Client: The target is a D-Ala-D-Ala carboxypeptidase family metallohydrolase from Prevotellaceae, possibly a single domain: MLIAGYRSPQLNRKVGGAANSNHLTGCAVDIRTSGYEQAIVYAAILINYAKESQQEFDELLIERNRYGAVWVHFAVRPKDNRHRVNFINA
My starting nanobody, numbered sequentially, is: QVQLQESGGGLVQAGGSLRLSCAASGNISSSDAMGWYRQAPGKEREFVAGIVNDITIYADSVKGRFTISRDNAKNTVYLQMNSLKPEDTAVYYCAAYIIRSGRTYWGQGTQVTVSS

Predicted starting complex, target first:
């Protein structure tokens, strides 16, 4: 389930997002999960899709907040995609 | 059907190293996700490290200290744990998500105890 896309600069600052966040350009989505197991499943699906379709991506992040919610952040750029894969406590 | 067997757990002093192994029976490909989770007494199970194809993912608490690797010929995934801390004490579980079946399989766990 999609839980976030574009963020305005004002909302981005309010939630502590980085100034150059891919959410500011509308090139990122946050996908809700039931926990780490589902997050790894989504990551596997996305990585395999990108490999099979030869699609570039910028970020694939598994994020967790202080309340235990876990989601997958997936972002693409028109160019200079970094293929960053990481786990982040947000 | 996939069965997973962890080994390599034990008692180690803080600052020490251990290498965990997870041997899989059945067909696992590089497209399948393999990973390690851990659960300390009274705490929720938490993600430690994962590998899909050649892409690795680490929890922040272990990054730089733990290394996940996969030997596809041996159908085995490893977790090299260096610079161990008492906080790393837990039962470590191997898991595999088999993309073709859509199913996740779990091992029985191996105890890691890090004494100060």
């Amino acid at each position: 389930m999609l839980i976030a896309g574009y963020r305005s600069p004002q909302l981005n600052r309010k939630v502590g997002g980085a100034a150059n966040s891919n959410h500011l350009t509308g090139c990122a989505v946050d996908i809700r999960t039931s926990g780490y197991e589902q997050a790894i499943v989504y990551a596997a699906i996305l990585i395999n899709y990108a490999k099979e379709s030869q699609q570039e991506f910028d970020e694939l992040l598994i994020e967790r907040n202080r309340y235990g919610a876990v989601w997958v952040h997936f972002a693409v750029r028109p160019k200079d995609n970094r293929h960053r894969v990481n786990f982040i406590n947000a | 059907q996939v069965q997973l067997q962890e080994s390599g757990g034990g008692l180690v002093q803080a600052g020490g190293s251990l290498r965990l192994s997870c041997a899989a029976s059945g067909n696992i490909s590089s497209s399948d996700a393999m990973g390690w989770y851990r659960q300390a007494p009274g705490k929720e199970r938490e993600f430690v490290a994962g590998i899909v194809n050649d892409i690795t993912i680490y929890a922040d608490s272990v990054k730089g200290r733990f290394t996940i690797s996969r030997d596809n010929a041996k159908n085995t995934v490893y977790l090299q744990m260096n610079s161990l801390k008492p906080e790393d004490t837990a039962v470590y579980y191997c898991a595999a998500y088999i993309i073709r079946s859509g199913r996740t399989y779990w091992g029985q766990g191996t105890q890691v105890t890090v004494s100060s």
How does it sit?

Consultant: All structures and binding effects here are computed, not measured. The binder's CDR3 residues Tyr97 and Ile99 rest on a target helix, at Val41, Ala44, Ile45 and Asn48. In CDR2, Val52 meets that helix, while Ile55 and Ile57 reach target strand residue Val85. Binder Ser31 and Asn53 hydrogen-bond to target Asn48, and framework Phe47 covers target Tyr36, Ile40 and Phe87.

Client: For round one, does binding drop with Ile57→Val/Tyr58→Asp/Tyr97→Ile?

Consultant: Yes, predicted binding drops sharply, and no reliable pose emerges. Ile57 and Tyr97 both lie against hydrophobic target residues, so shrinking them may cost packing, but no mutation is isolated.

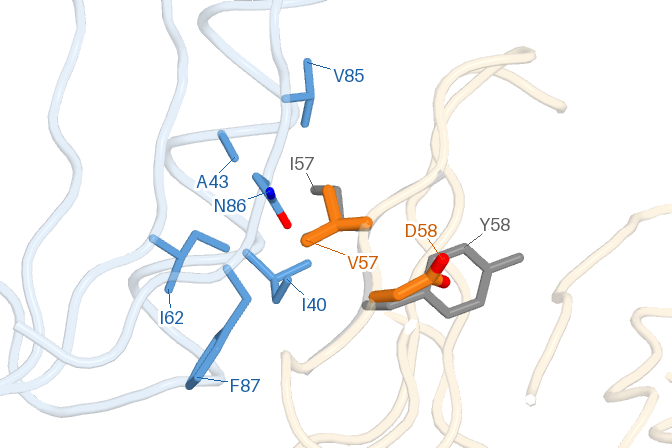
Ile57→Val/Tyr58→Asp near target Ile62, Val85 and Phe87, with old side chains gray, new ones orange and target residues blue. Dashes in these pictures mark polar contacts in a single prediction; the discussion ignores those that don't recur across predictions.

Client: How does Ser31→Asn/Ile57→Leu/Thr104→Ala alter recognition?

Consultant: Predicted recognition worsens, and the pose is uncertain. Losing Ser31's hydrogen bonds to target Asn48 could matter, as could reshaping residue 57. Thr104 only grazes the target.

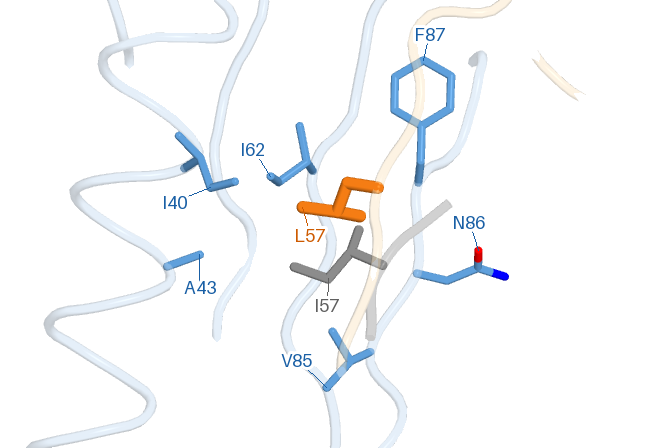
Ile57→Leu near target Ile62 and Val85.

Client: Is the effect of Asn53→Ser/Tyr58→Gly/Tyr97→Gln on affinity positive, negative or null?

Consultant: About null in the prediction, so the start remains the incumbent. Ser53 gives up hydrogen bonds to target Asn48 and Lys51, while Gln97 trades packing for a hydrogen bond to target Glu37's backbone. Gains and losses may cancel.

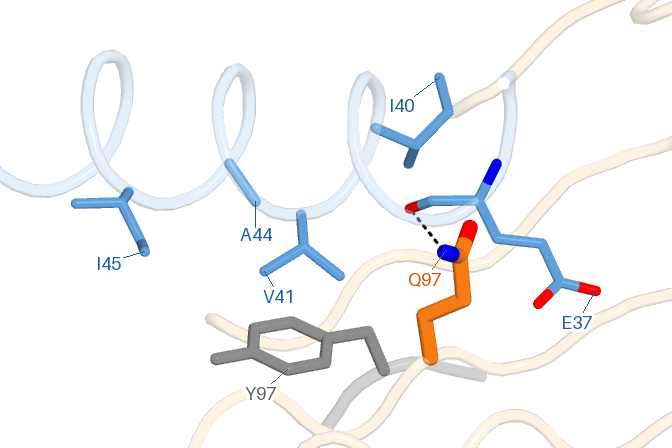
Tyr97→Gln near target Glu37, Val41 and Ala44.

Client: Would Ile57→Thr compromise the hold?

Consultant: Yes, the predicted hold weakens greatly, with no dependable pose. Threonine shortens the side chain and puts a hydroxyl beside target Ile62 and Val85, probably a poor match for those hydrocarbons.

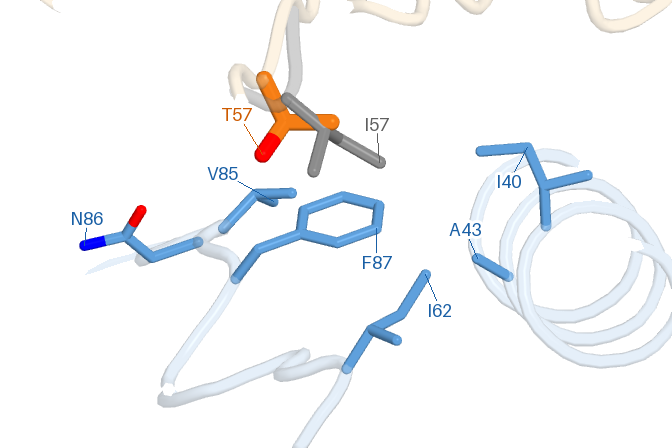
Ile57→Thr near target Ile62 and Val85.

Client: Does binding drop with Asn53→Glu/Asp54→Glu/Ile57→Leu?

Consultant: No, predicted binding climbs, making this the incumbent. The pose shifts: Glu53 forms a salt bridge with target Lys51, and Leu57 nestles among target Tyr36, Ile40, Ile62 and Phe87. Glu54 has no lasting contact. Charge pairing and broader packing plausibly outweigh Ser31's lost hydrogen bonds, though I cannot divide the credit.

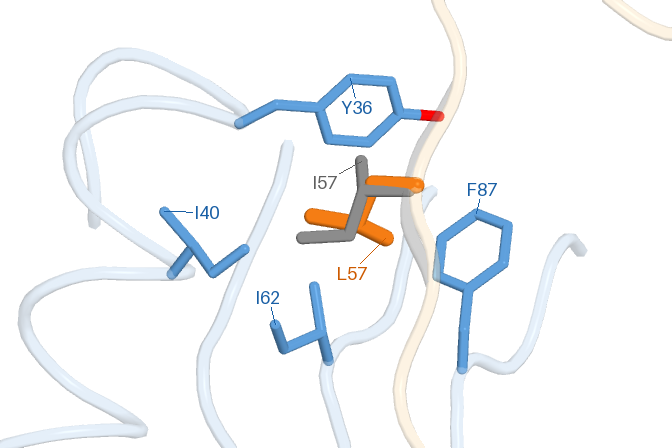
Ile57→Leu among target Tyr36, Ile40, Ile62 and Phe87, with the old binder overlaid on the new pose.

Client: What does Ser30→Gln/Ser31→Lys do to recognition?

Consultant: Modelled recognition worsens greatly. Lys31 makes a backbone hydrogen bond to target Asn48, but the binder moves, and Ala33 and Val52 leave target Ile40. A long, positive side chain near target Lys51 may also be unwelcome.

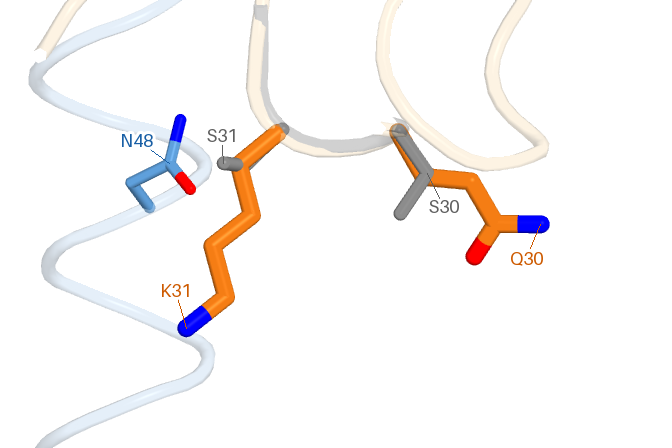
Ser31→Lys/Ser30→Gln with target Asn48, the old binder overlaid on the new pose.

Client: Which way does Glu53→Gly/Leu57→Phe move affinity?

Consultant: Downward, by prediction. Gly53 loses the salt bridge to target Lys51. In a shifted pose, Phe57 leaves target Tyr36 and Phe87 for Ile47, Leu60 and Val85. Either change might be responsible.

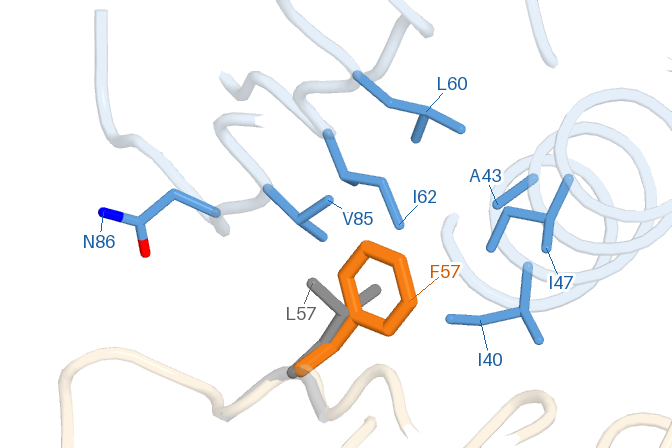
Leu57→Phe near target Ile47, Leu60 and Val85, with the old binder overlaid on the new pose.

Client: Would Ser31→Thr loosen the hold?

Consultant: Yes, it is expected to. Thr31 keeps serine's contacts with target Ile47 and Asn48 and adds Lys51, while binder Ile55 loses target Asn86. The extra methyl may nudge the loops, but the contacts give no clear explanation.

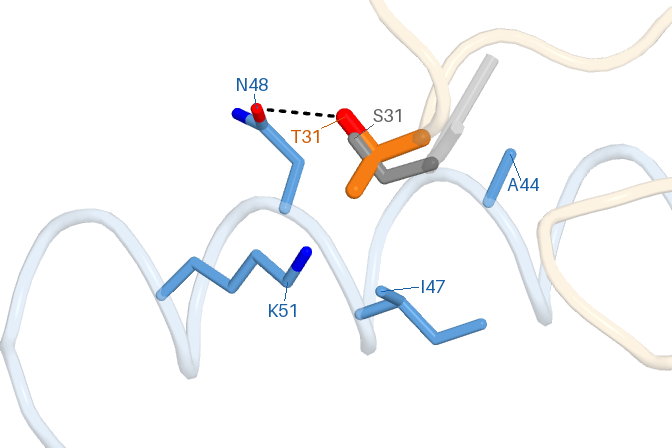
Ser31→Thr beside target Ile47, Asn48 and Lys51.

Client: Judge Ala33→Leu/Tyr97→Val/Ile99→Thr: does binding drop?

Consultant: Yes, steeply in the prediction, leaving no trustworthy pose. Leucine may crowd target Ile40, where Ala33 fits, while the smaller CDR3 residues probably cover less of target Val41, Ala44 and Ile45.

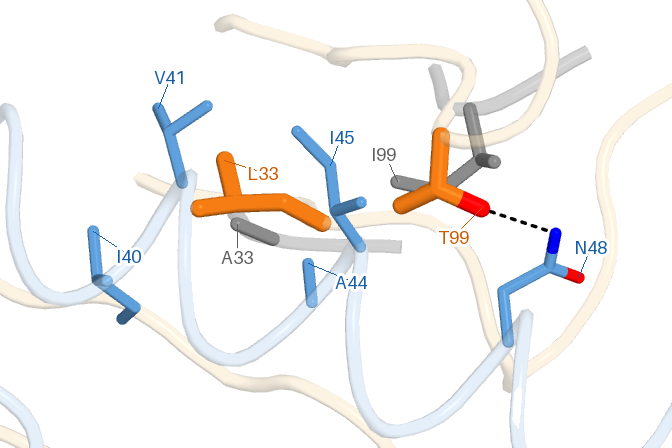
Ile99→Thr/Ala33→Leu near target Ile40, Ala44 and Ile45.

Client: How does recognition respond to Glu54→Asp/Leu57→Ile/Ile99→Arg?

Consultant: It is predicted to worsen greatly, without a settled pose. The first two mutations restore starting residues, which makes Arg99 my suspect: it brings a charge to the nonpolar target Ala44 and Ile45. It isn't tested alone, however.

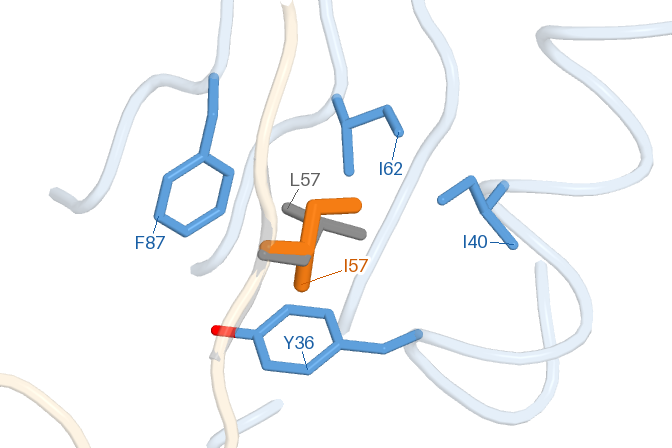
Leu57→Ile near target Tyr36, Ile40 and Phe87, with the variant overlaid on the earlier pose.

Client: What is the effect of Ser30→Pro/Gly50→Asp on affinity?

Consultant: Strongly negative, as computed, and the pose is unresolved. Gly50 just brushes target Ile40, so aspartate could bury a charge in a tight, greasy spot. Proline might also distort CDR1.

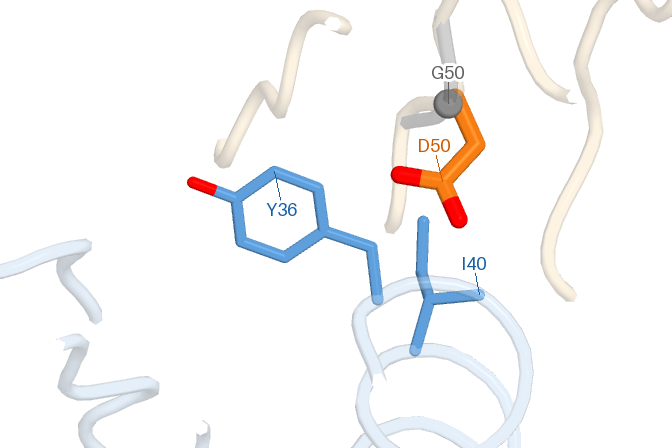
Gly50→Asp near target Tyr36 and Ile40, with the variant overlaid on the earlier pose.

Client: Would Ile55→Ser compromise the hold?

Consultant: Unlikely; the predicted hold tightens, and this becomes the incumbent. Ile55's contacts with target Ile62, Val85 and Asn86 give way to Ser55 against Phe87. Binder Val52 gains target Ile47 and Phe87, and Leu57 gains target Ile88. The smaller residue seems to let CDR2 settle better.

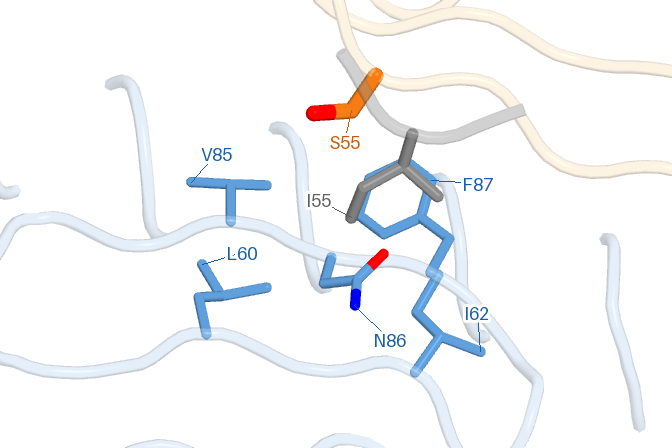
Ile55→Ser near target Ile62, Val85 and Phe87.

Client: Does binding fall with Ser31→His/Tyr97→Ile?

Consultant: Yes, predicted binding falls heavily, with no credible pose. Histidine may be too bulky beside target Asn48, and isoleucine may not span target Val41 and Ile45 as tyrosine does.

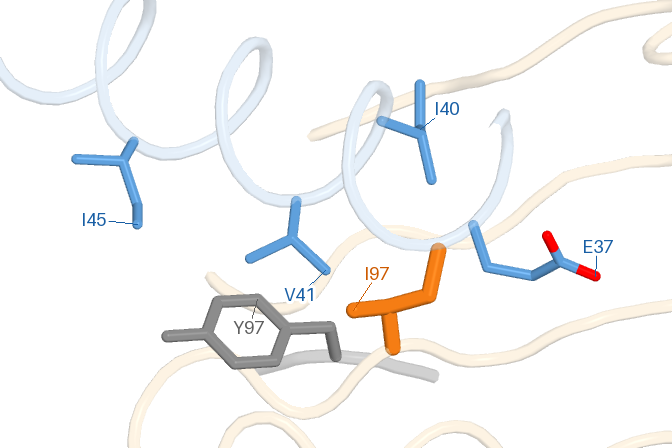
Tyr97→Ile near target Val41 and Ile45.

Client: How does Leu57→Arg/Ala59→Lys change recognition?

Consultant: Modelled recognition deteriorates badly, and placement becomes unreliable. Leu57 sits in the target's hydrophobic cluster around Ile40 and Phe87, with Ala59 skimming its edge at Tyr36. Two long, charged side chains probably suit it poorly.

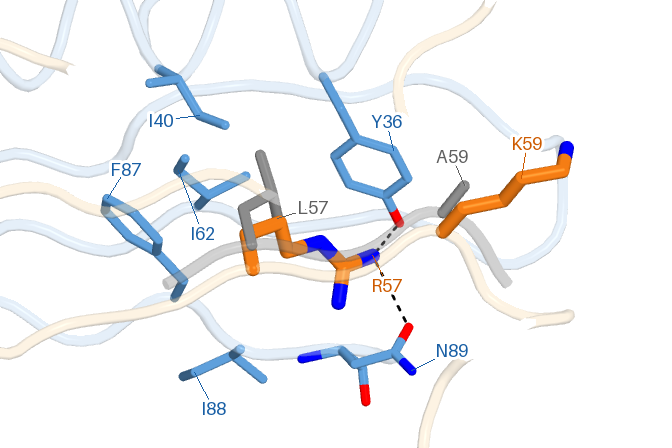
Leu57→Arg/Ala59→Lys near target Tyr36, Ile40 and Phe87.

Client: Is Glu53→Tyr/Leu57→Gly positive, negative or null for affinity?

Consultant: Positive in the prediction, so it takes over as incumbent. Tyr53 swaps the salt bridge for packing against target Ile47. Gly57 surrenders nearly all of leucine's contacts, but Ser55 now hydrogen-bonds to target Val85's backbone, and binder Phe47 regains target Ile40. Removing bulk may let CDR2 approach the strand, although neither mutation is tested separately.

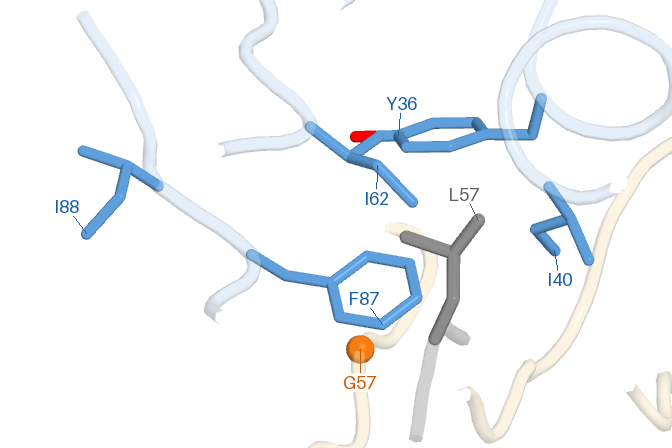
Leu57→Gly near target Tyr36, Ile40 and Phe87.

Client: Would Val52→Leu weaken the hold?

Consultant: Yes, the model expects so. Val52 touches both target Ile40 on the helix and Phe87 on the strand, whereas Leu52 meets only the helix, at Ala43, Ala44 and Ile47. Bridging the two apparently matters more than size.

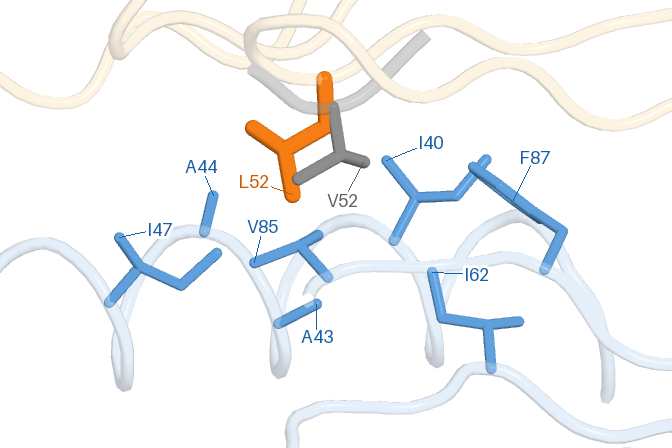
Val52→Leu among target Ile40, Ala44, Ile47 and Phe87.

Client: Does binding drop with Gly57→Leu/Ile99→Val?

Consultant: Yes, predicted binding drops. Leu57 refills the hydrophobic cluster and Val99 adds target Ile45, yet Ser55 loses its hydrogen bond and packing with target Val85. That suggests residues 55 and 57 work together, though Val99 may share the blame.

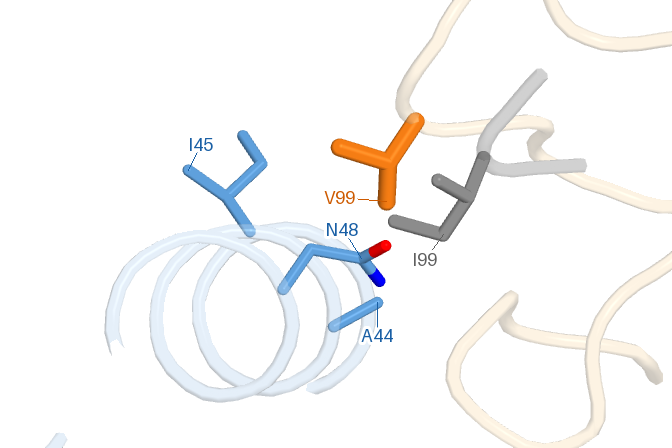
Ile99→Val beside target Ala44, Ile45 and Asn48.

Client: How does Gly50→Asp/Gly57→Phe alter recognition?

Consultant: Predicted recognition worsens greatly, with no convincing pose. Both glycines lie close to target Phe87, where an added charge or ring may not fit.

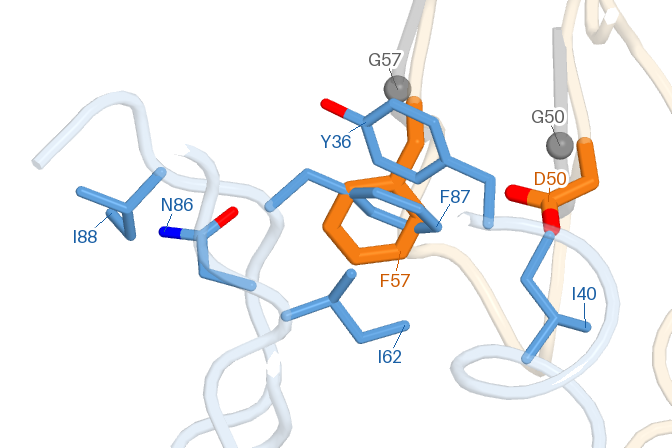
Gly50→Asp/Gly57→Phe near target Ile40 and Phe87, with the variant overlaid on the earlier pose.

Client: Which design comes out best?

Consultant: The one carrying Asn53→Tyr/Asp54→Glu/Ile55→Ser/Ile57→Gly, predicted to bind far better than the start, with a confidently modelled interface: QVQLQESGGGLVQAGGSLRLSCAASGNISSSDAMGWYRQAPGKEREFVAGIVYESTGYADSVKGRFTISRDNAKNTVYLQMNSLKPEDTAVYYCAAYIIRSGRTYWGQGTQVTVSS

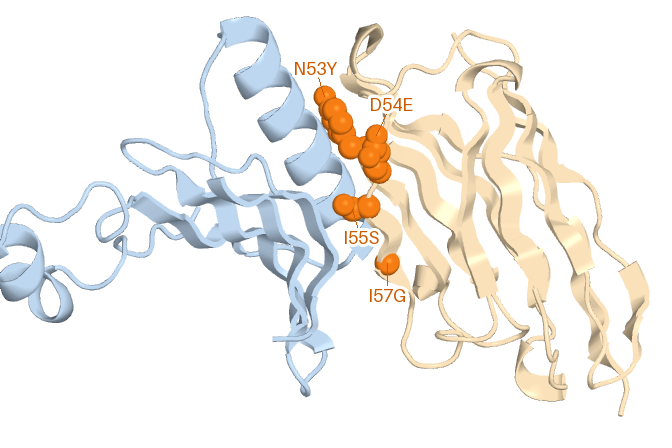
The final complex, with the target pale blue, the binder pale orange and side chains that differ from the start as orange spheres.

Client: So what does this target want?

Consultant: The predictions favor nonpolar coverage of its helix and neighboring strand. Binder Phe47 covers target Tyr36 and Ile40, compact Val52 bridges Ile40 and Phe87, and aromatic Tyr53 rests on Ile47. In CDR3, Tyr97 and Ile99 cover the target's Val41, Ala44, Ile45 and Asn48. The framework adds salt bridges, from binder Arg45 to target Glu37 and binder Asp60 to target Arg64.

They also favor small residues in the right combination. Ser55 reaches target Val85's backbone when paired with Gly57, although leucine at 57 serves in earlier designs. Keep Ser31 and Gly50, since every variant replacing either fares worse. Avoid leucine at 52 and threonine at 57, and be wary of charges at binder positions 50, 57, 59 and 99, though those appear only alongside other mutations.